# Side-chain replacements in a minibinder against a bacterial peroxiredoxin

A binding site made largely of loops, with nonpolar side chains lying close to acidic and basic ones, poses a problem of balance. A binder must cover the nonpolar surface without stripping water from charged groups that it cannot pair. The site examined here, on a bacterial thioredoxin-dependent peroxiredoxin, presented this problem to a three-helix minibinder of 83 residues.

Target sequence: MAAKIELGKKVPNFKIPSSSGETLSLSSLKGKKVVLYFYPKDSTPGCTIEGIEFNDLLAQFKKQNAVVFGVSRDSLKSHDKFICKYDFKFELLSDEDEELCQLFDVIKEKNMYGKKVMGIERSTFVIDEDQKLVGEFRKIKAQGHAAEMLKFIKDL

Starting binder sequence: SNQDVMAQMIATYRALLDALQTFDRMKREIRQAANYDEALHDRVEAANEAAIEILIERMLQLRRIVRDDPEAEKLYQDLYYSV

Predicted starting complex, target first:
């Protein structure tokens, strides 16, 4: 199924369980930039580095009127453990049913050293204050990515 | 040889990816069942976490064997941080 999002267009509203204990809706974030990064699995090395780097720069994102959310198919219980271990100060969203993954079209077949796997292709989306998609970054590497997104946000 | 260790890194990584795919499928089936079994879901989640820890420890062991080889270090970095 093709992605239901398009660069330069309004992102359809969604509701998703958050590590805050609440259900997050995109409509509630109007007026803020949203950095929505998709990662394969909690507590893996790449996802840990990506989370730590976003966490280290979180204050700078806040200065740009931006909020950061990580998205994976892990449970809220898994997210709680991940957040607690690394003291993440931003929220993780639990997409166990892949509703967000399908909306953003991030589930891909990957050939990993001769092994075909289906899963989240590490991707980040930037949504502006009017809920329009202004950044679409696919097939990214975890290391260094948060700084690249901060630069992108600053240059908007 | 260092090539044998690098092949073991790749084999370890592939075996873990197989296991993680299996755990993801099992969790999805449990969530979609008419009678949700939370305890079974928790056990599958614990097995998934254990598999990740096994990968990390095995990869660190293999890295130590070949720590002076730039090619092996590059492979290690590519595999370790891709998960």
């Amino acid at each position: 199924m093709a992605a239901k999002i398009e660069l330069g267009k309004k992102v359809p509203n969604f509701k998703i369980p958050s590590s805050s204990g609440e259900t997050l809706s995109l409509s509630s974030l109007k007026g803020k930039k949203v950095v929505l990064y998709f990662y394969p699995k909690d507590s893996t090395p790449g996802c840990t580095i990506e989370g730590i780097e976003f966490n280290d720069l979180l204050a700078q994102f806040k200065k740009q009127n931006a909020v950061v959310f990580g998205v994976s198919r892990d449970s809220l219980k898994s997210h709680d453990k991940f957040i607690c271990k690394y003291d993440f100060k931003f929220e993780l969203l639990s997409d166990e049913d892949e509703e967000l993954c399908q909306l953003f079209d991030v589930i891909k077949e990957k050939n990993m050293y001769g092994k075909k796997v289906m899963g989240i292709e590490r991707s980040t989306f930037v949504i502006d204050e009017d809920q329009k998609l202004v950044g679409e970054f696919r097939k990214i590497k975890a290391q260094g990515h948060a700084a690249e997104m901060l630069k992108f946000i600053k240059d908007l | 040889s260092n090539q044998d260790v690098m092949a073991q890194m790749i084999a370890t990584y592939r075996a873990l990816l197989d296991a993680l795919q299996t755990f993801d499928r099992m969790k999805r089936e449990i969530r979609q069942a008419a009678n949700y079994d939370e305890a079974l879901h928790d056990r599958v989640e614990a097995a998934n976490e254990a598999a990740i820890e096994i990968l990390i420890e095995r990869m660190l062991q293999l890295r130590r064997i070949v720590r002076d080889d730039p090619e092996a270090e590059k492979l290690y970095q590519d595999l370790y941080y891709s998960v």

Each variant was made from, and compared with, the best design up to that point, termed the working design. All structures and outcomes were computed rather than measured, and real binding may differ.

## 1. Y to H at position 13 and Y to F at position 76

Binder Y13, in the first helix, rested against target M112, whereas Y76, in the third, had no persistent target contact. The double mutant was predicted to bind far more avidly than the starting design and became the working design. H13 still met target M112, and F76 remained without a partner. A smaller ring at position 13 may have fitted better, but neither replacement was tested alone.

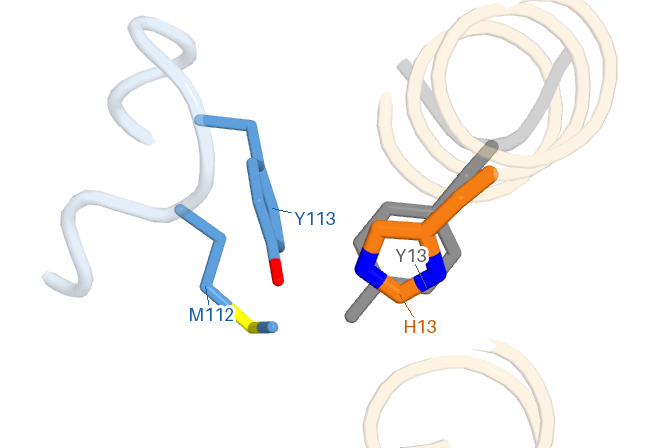
Y to H at position 13 beside target M112 and Y113, with the old side chain gray, the new one orange and target residues blue. Each close-up shows one of several predicted models, with close polar atoms joined by dashes; some don't hold up in repeat predictions, and the text doesn't count them.

## 2. L to F at position 79 and V to G at position 83

Binder L79 touched target Y113, and the terminal V83 lay against target T44, with a backbone hydrogen bond to it. The modelled complex suggested looser binding, and the pair was set aside. F79 reached both target M112 and Y113, while G83 retained only the hydrogen bond. Glycine's missing side chain and greater flexibility could account for the loss, as could the added bulk at position 79.

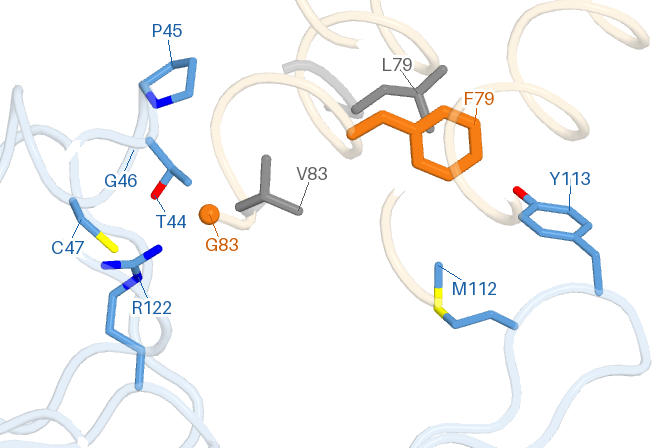
L to F at position 79 and V to G at position 83, with target residues including T44, M112 and Y113.

## 3. H to D at position 13

The binder's histidine lay against target M112. Assessment of the aspartate model suggested much poorer binding, so H13 stayed. The binder could not be placed reliably, leaving no contacts to interpret. A carboxylate beside methionine would plausibly lose hydration without gaining a countercharge.

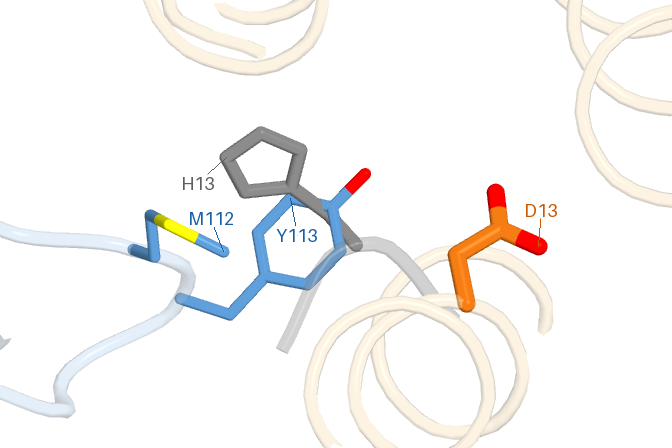
H to D at position 13, with target M112 and Y113.

## 4. N to E at position 48

Binder N48, in the second helix, only grazed target K41. With glutamate, predicted affinity improved greatly, and the replacement was carried forward. E48 lay along target K41 and formed a salt bridge with it. Its extra length and negative charge probably suited the lysine well enough to outweigh repulsion from nearby target D74. Elsewhere, binder H13 shifted from target M112 to Y113, gaining a hydrogen bond.

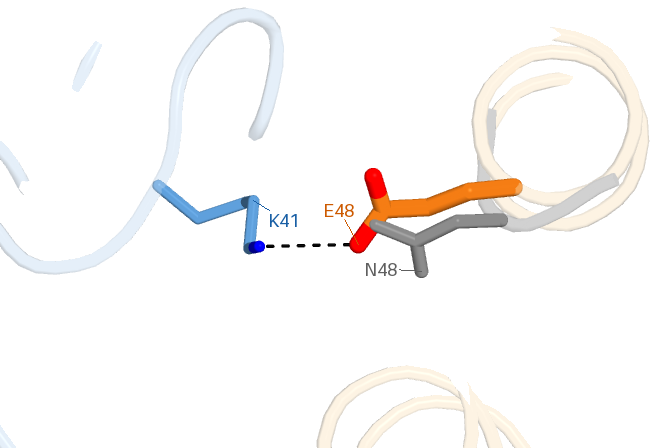
N to E at position 48, with target K41.

## 5. I to E at position 52 and Y to F at position 81

Binder I52 lightly brushed the target loop from K41 to T44, and Y81 contacted target P45, I49 and Q143. Predicted recognition was far poorer than in the working design, and neither replacement was kept. No dependable arrangement of the complex emerged. A new acid near target D42 may have been repelled, although loss of the tyrosine hydroxyl could also have mattered.

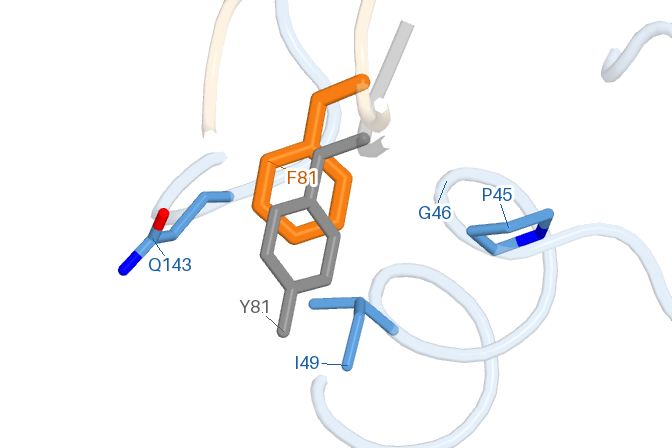
Y to F at position 81, with target P45, G46, I49 and Q143.

## 6. L to R at position 17

Binder L17 sat against target M112 and Y113. The arginine mutant was expected to bind less avidly than the working design and was dropped. R17 kept contact with target M112 but not Y113, suggesting that a compact nonpolar side chain covered this patch better than a long, charged one.

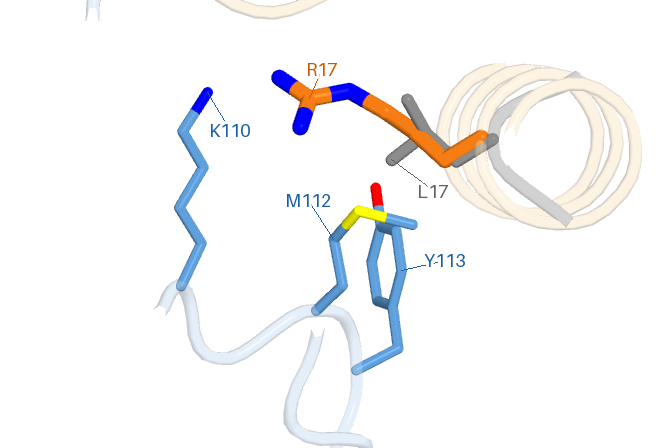
L to R at position 17, with target K110, M112 and Y113.

## 7. R to E at position 14

Binder R14 lay against target Y113. The modelled complex indicated that reversing its charge loosened binding, so arginine was retained. E14 still touched target Y113, but binder H13 and L17 lost contact with that ring. The cost may have come from this disturbance of its neighbours, which new salt bridges elsewhere apparently did not offset.

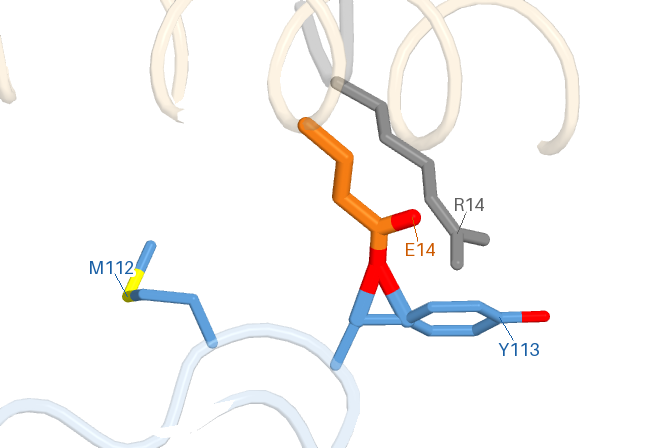
R to E at position 14, with target M112 and Y113.

## 8. Q to F at position 77

Binder Q77 made only glancing contact with target Q143. Evaluation of the phenylalanine model suggested poorer binding, and the working design stood. F77 found no lasting partner, while binder H13 and R14 disengaged from target Y113. The local contacts did not explain this distant change.

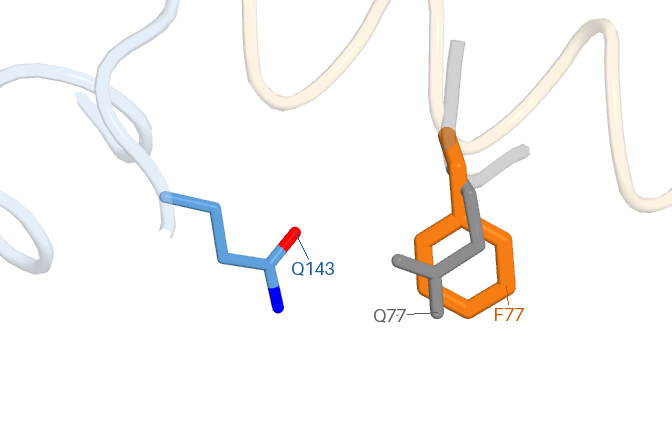
Q to F at position 77, with target Q143.

## 9. H to N at position 13 and Y to M at position 80

Binder H13 touched and hydrogen-bonded to target Y113, and Y80 rested on target P45. Predicted affinity declined sharply, and both replacements were discarded. N13 merely skimmed target M112, M80 still met target P45, and binder R14 and L17 no longer lay against target Y113. Each replacement exchanged a rigid ring for an open chain, and either may have weakened the fit.

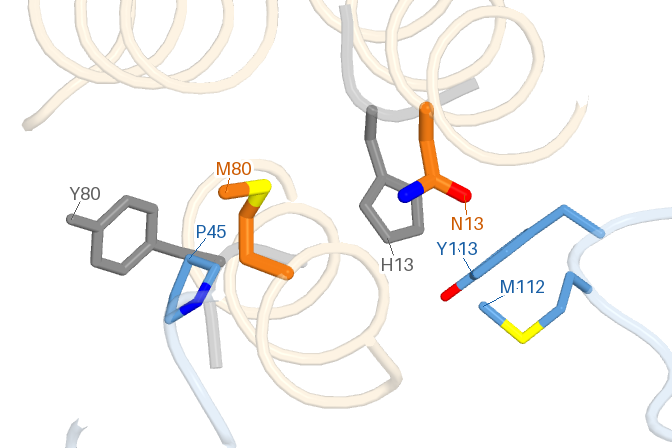
H to N at position 13 and Y to M at position 80, with target P45, M112 and Y113.

## 10. Q to M at position 21 and Y to Q at position 81

Binder Q21 contacted target M112 and V117, while Y81 spanned target P45, I49 and Q143. Modelled recognition was much poorer than in the working design, which was kept. M21 lost target M112, and Q81 lost target P45, although it still touched I49 and hydrogen-bonded to Q143. Reduced nonpolar coverage was a likely cause, but it could not be assigned to one position.

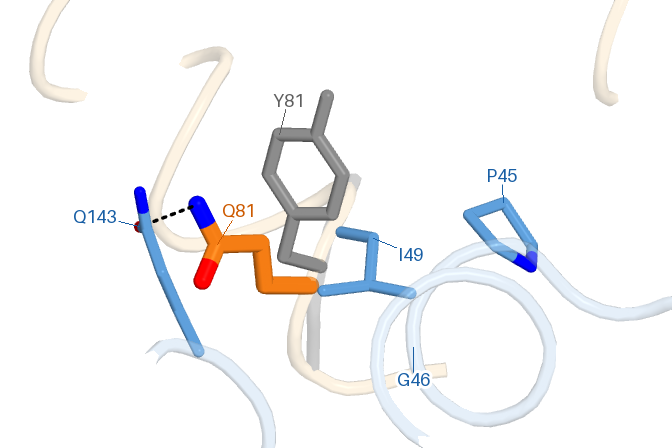
Y to Q at position 81, with target P45, G46, I49 and Q143.

## 11. Y to V at position 80

Binder Y80 lay against target P45. The valine mutant was predicted to bind far less avidly and was not retained. V80 still touched the proline, but binder H13 and R14 lost their hold on target Y113. Aromatic faces associate favourably with proline rings, and a short, branched side chain probably could not seat the binder in the same way.

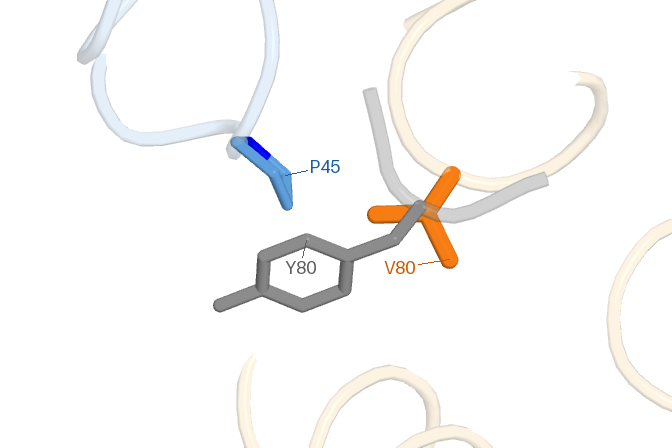
Y to V at position 80, with target P45.

## 12. E to L at position 49 and L to F at position 55

Binder E49 formed a salt bridge with target K81, whereas L55 made no consistent target contact. The modelled complex suggested tighter binding, and both replacements entered the working design. L49 gave up the salt bridge and only brushed target S43 and K81, while F55 reached target P45. Another ring against the proline offered a plausible explanation, although the two contributions were not separated.

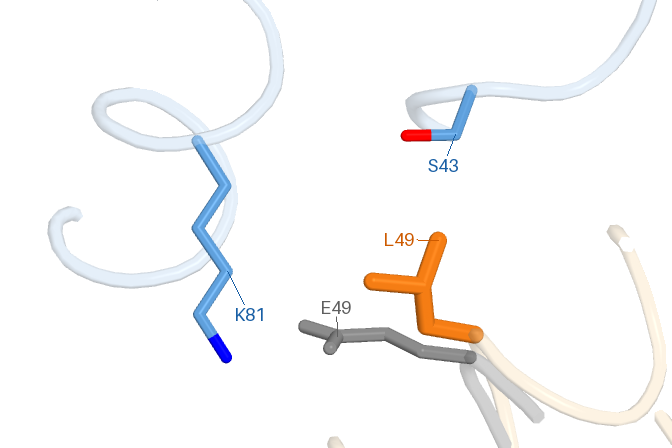
E to L at position 49, with target S43 and K81.

## 13. Y to F at position 80

In the new working design, binder Y80 still rested on target P45. The calculation suggested essentially unchanged binding with phenylalanine, and tyrosine stayed. F80 preserved the proline contact, although binder D24 lost its salt bridge to target R73. Set beside the valine result, this implied that the ring mattered more than its hydroxyl.

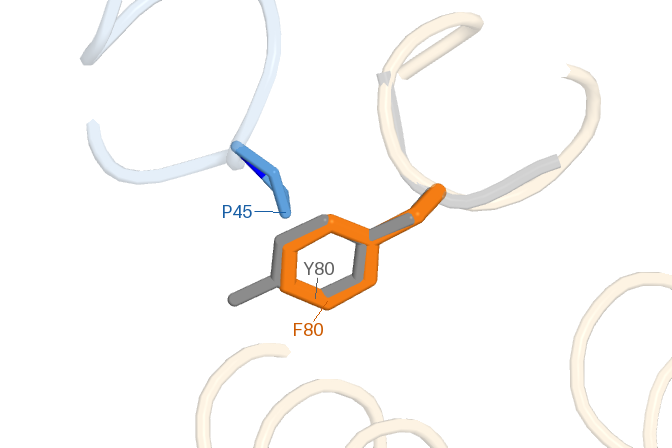
Y to F at position 80, with target P45.

## 14. Q to L at position 77 and V to Y at position 83

Binder Q77 scarcely reached target Q143, while V83 touched target T44 and P45 and shared a main-chain hydrogen bond with G46. Predicted affinity held roughly steady, and the pair was not adopted. L77 had no stable partner. Y83 contacted target P40, K41, T44 and M112 and added backbone hydrogen bonds to T44 and C47. Meanwhile, target Y113 lost contact with binder I10 and R14 and its hydrogen bond to H13, so gains and losses may have cancelled.

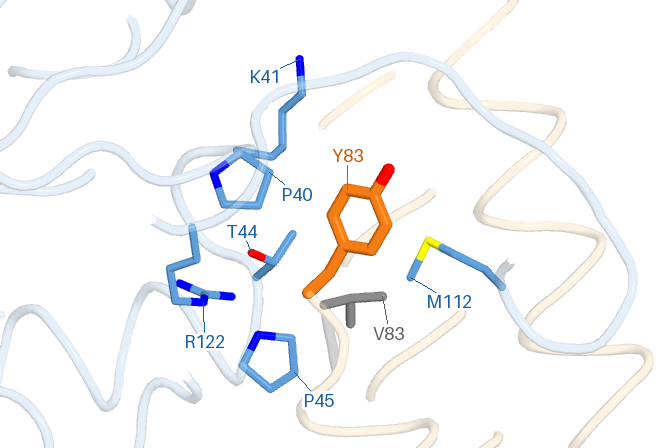
V to Y at position 83, with target residues including P40, K41, T44 and M112.

## 15. D to E at position 4 and V to I at position 83

Binder D4 had no regular target contact, and V83 adjoined target T44, P45 and G46. Computed recognition was about equal to that of the working design, which remained in place. E4 likewise found no partner. I83 lost target P45 but added a main-chain hydrogen bond to C47. Both replacements conserved side-chain character, probably limiting their effect.

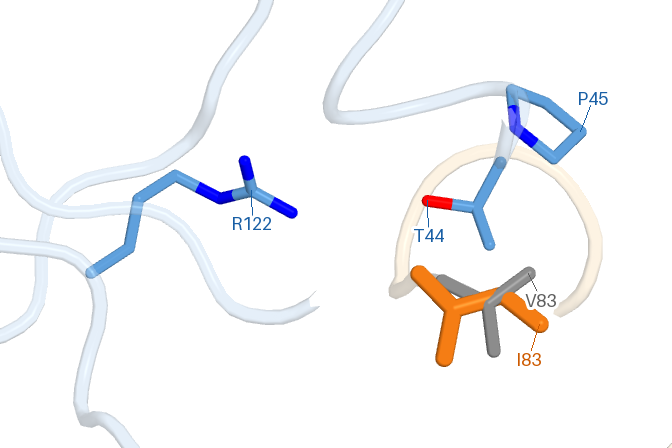
V to I at position 83, with target T44, P45 and R122.

## 16. V to L at position 83

The binder's terminal valine, lying on target T44 and P45, was here replaced alone. The leucine mutant was expected to bind much as the working design did and was not carried forward. L83 touched target T44 and made backbone hydrogen bonds to T44, G46 and C47. Reliance on the backbone may explain why this position accepted several side chains.

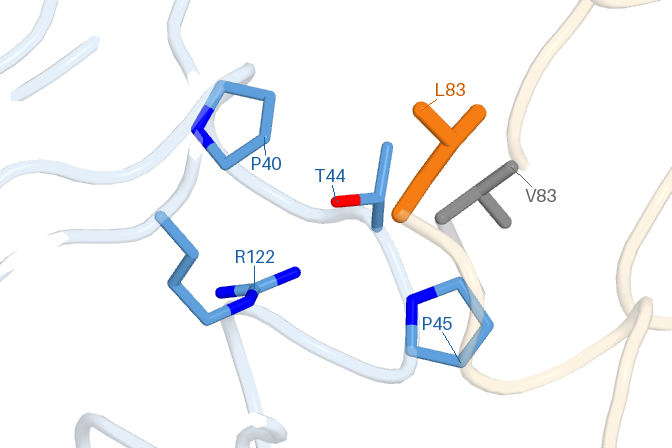
V to L at position 83, with target P40, T44, P45 and R122.

## 17. Q to Y at position 21 and D to E at position 24

Binder Q21 met target M112 and V117, and D24 formed salt bridges with target K41 and R73. The modelled complex suggested no appreciable change in binding, and neither replacement was taken up. Y21 kept both contacts and added target K115, whereas E24 paired only with target K41. The extra contact may have balanced the lost salt bridge.

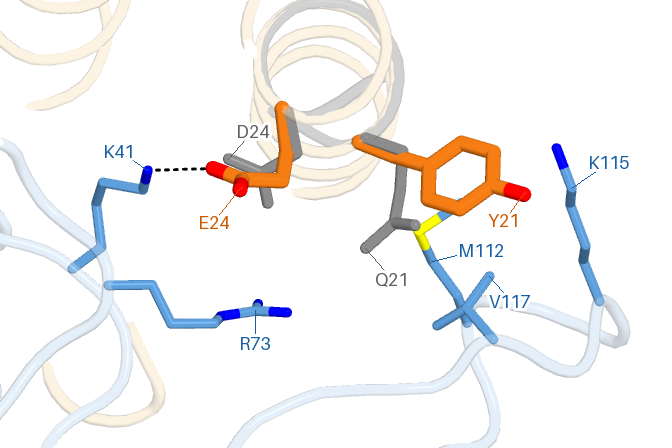
Q to Y at position 21 and D to E at position 24, with target K41, R73, M112, K115 and V117.

## The resulting design and the preferences of the site

Variant 12 was the best design overall, with a confidently modelled interface and far better predicted binding than the start. It differed from the start in carrying H13, E48, L49, F55 and F76.

Final binder sequence: SNQDVMAQMIATHRALLDALQTFDRMKREIRQAANYDEALHDRVEAAELAAIEIFIERMLQLRRIVRDDPEAEKLFQDLYYSV

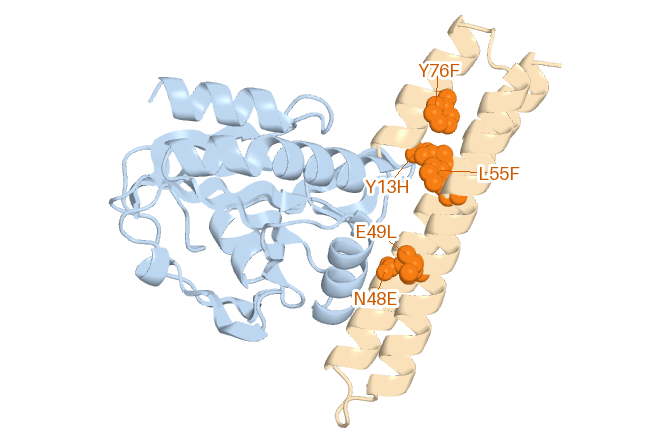
The whole final complex, with the target pale blue, the binder pale orange and side chains that differ from the start as orange spheres.

The predictions favoured a binder that covered two nonpolar patches and paired a nearby lysine. Target P45 was surrounded by binder F55, I56, Y80, Y81 and V83. The case for an aromatic ring was clearest at position 80, where tyrosine and phenylalanine served about equally; at positions 55 and 81 it rested on paired replacements. Against target M112 and Y113, the models preferred histidine at binder position 13, arginine at 14 and leucine at 17. Target K41 was well served by glutamate at binder position 48, the only large gain traced to a single replacement, alongside an acid at 24. Position 83 bonded through its backbone and tolerated several hydrophobic side chains.

The predictions argued against acids at binder positions 13 and 14, arginine at 17, phenylalanine at 77 and valine at 80. Less certainly, because each came with a second replacement, they also disfavoured glutamate at 52, glycine at 83 and the loss of tyrosine at 81.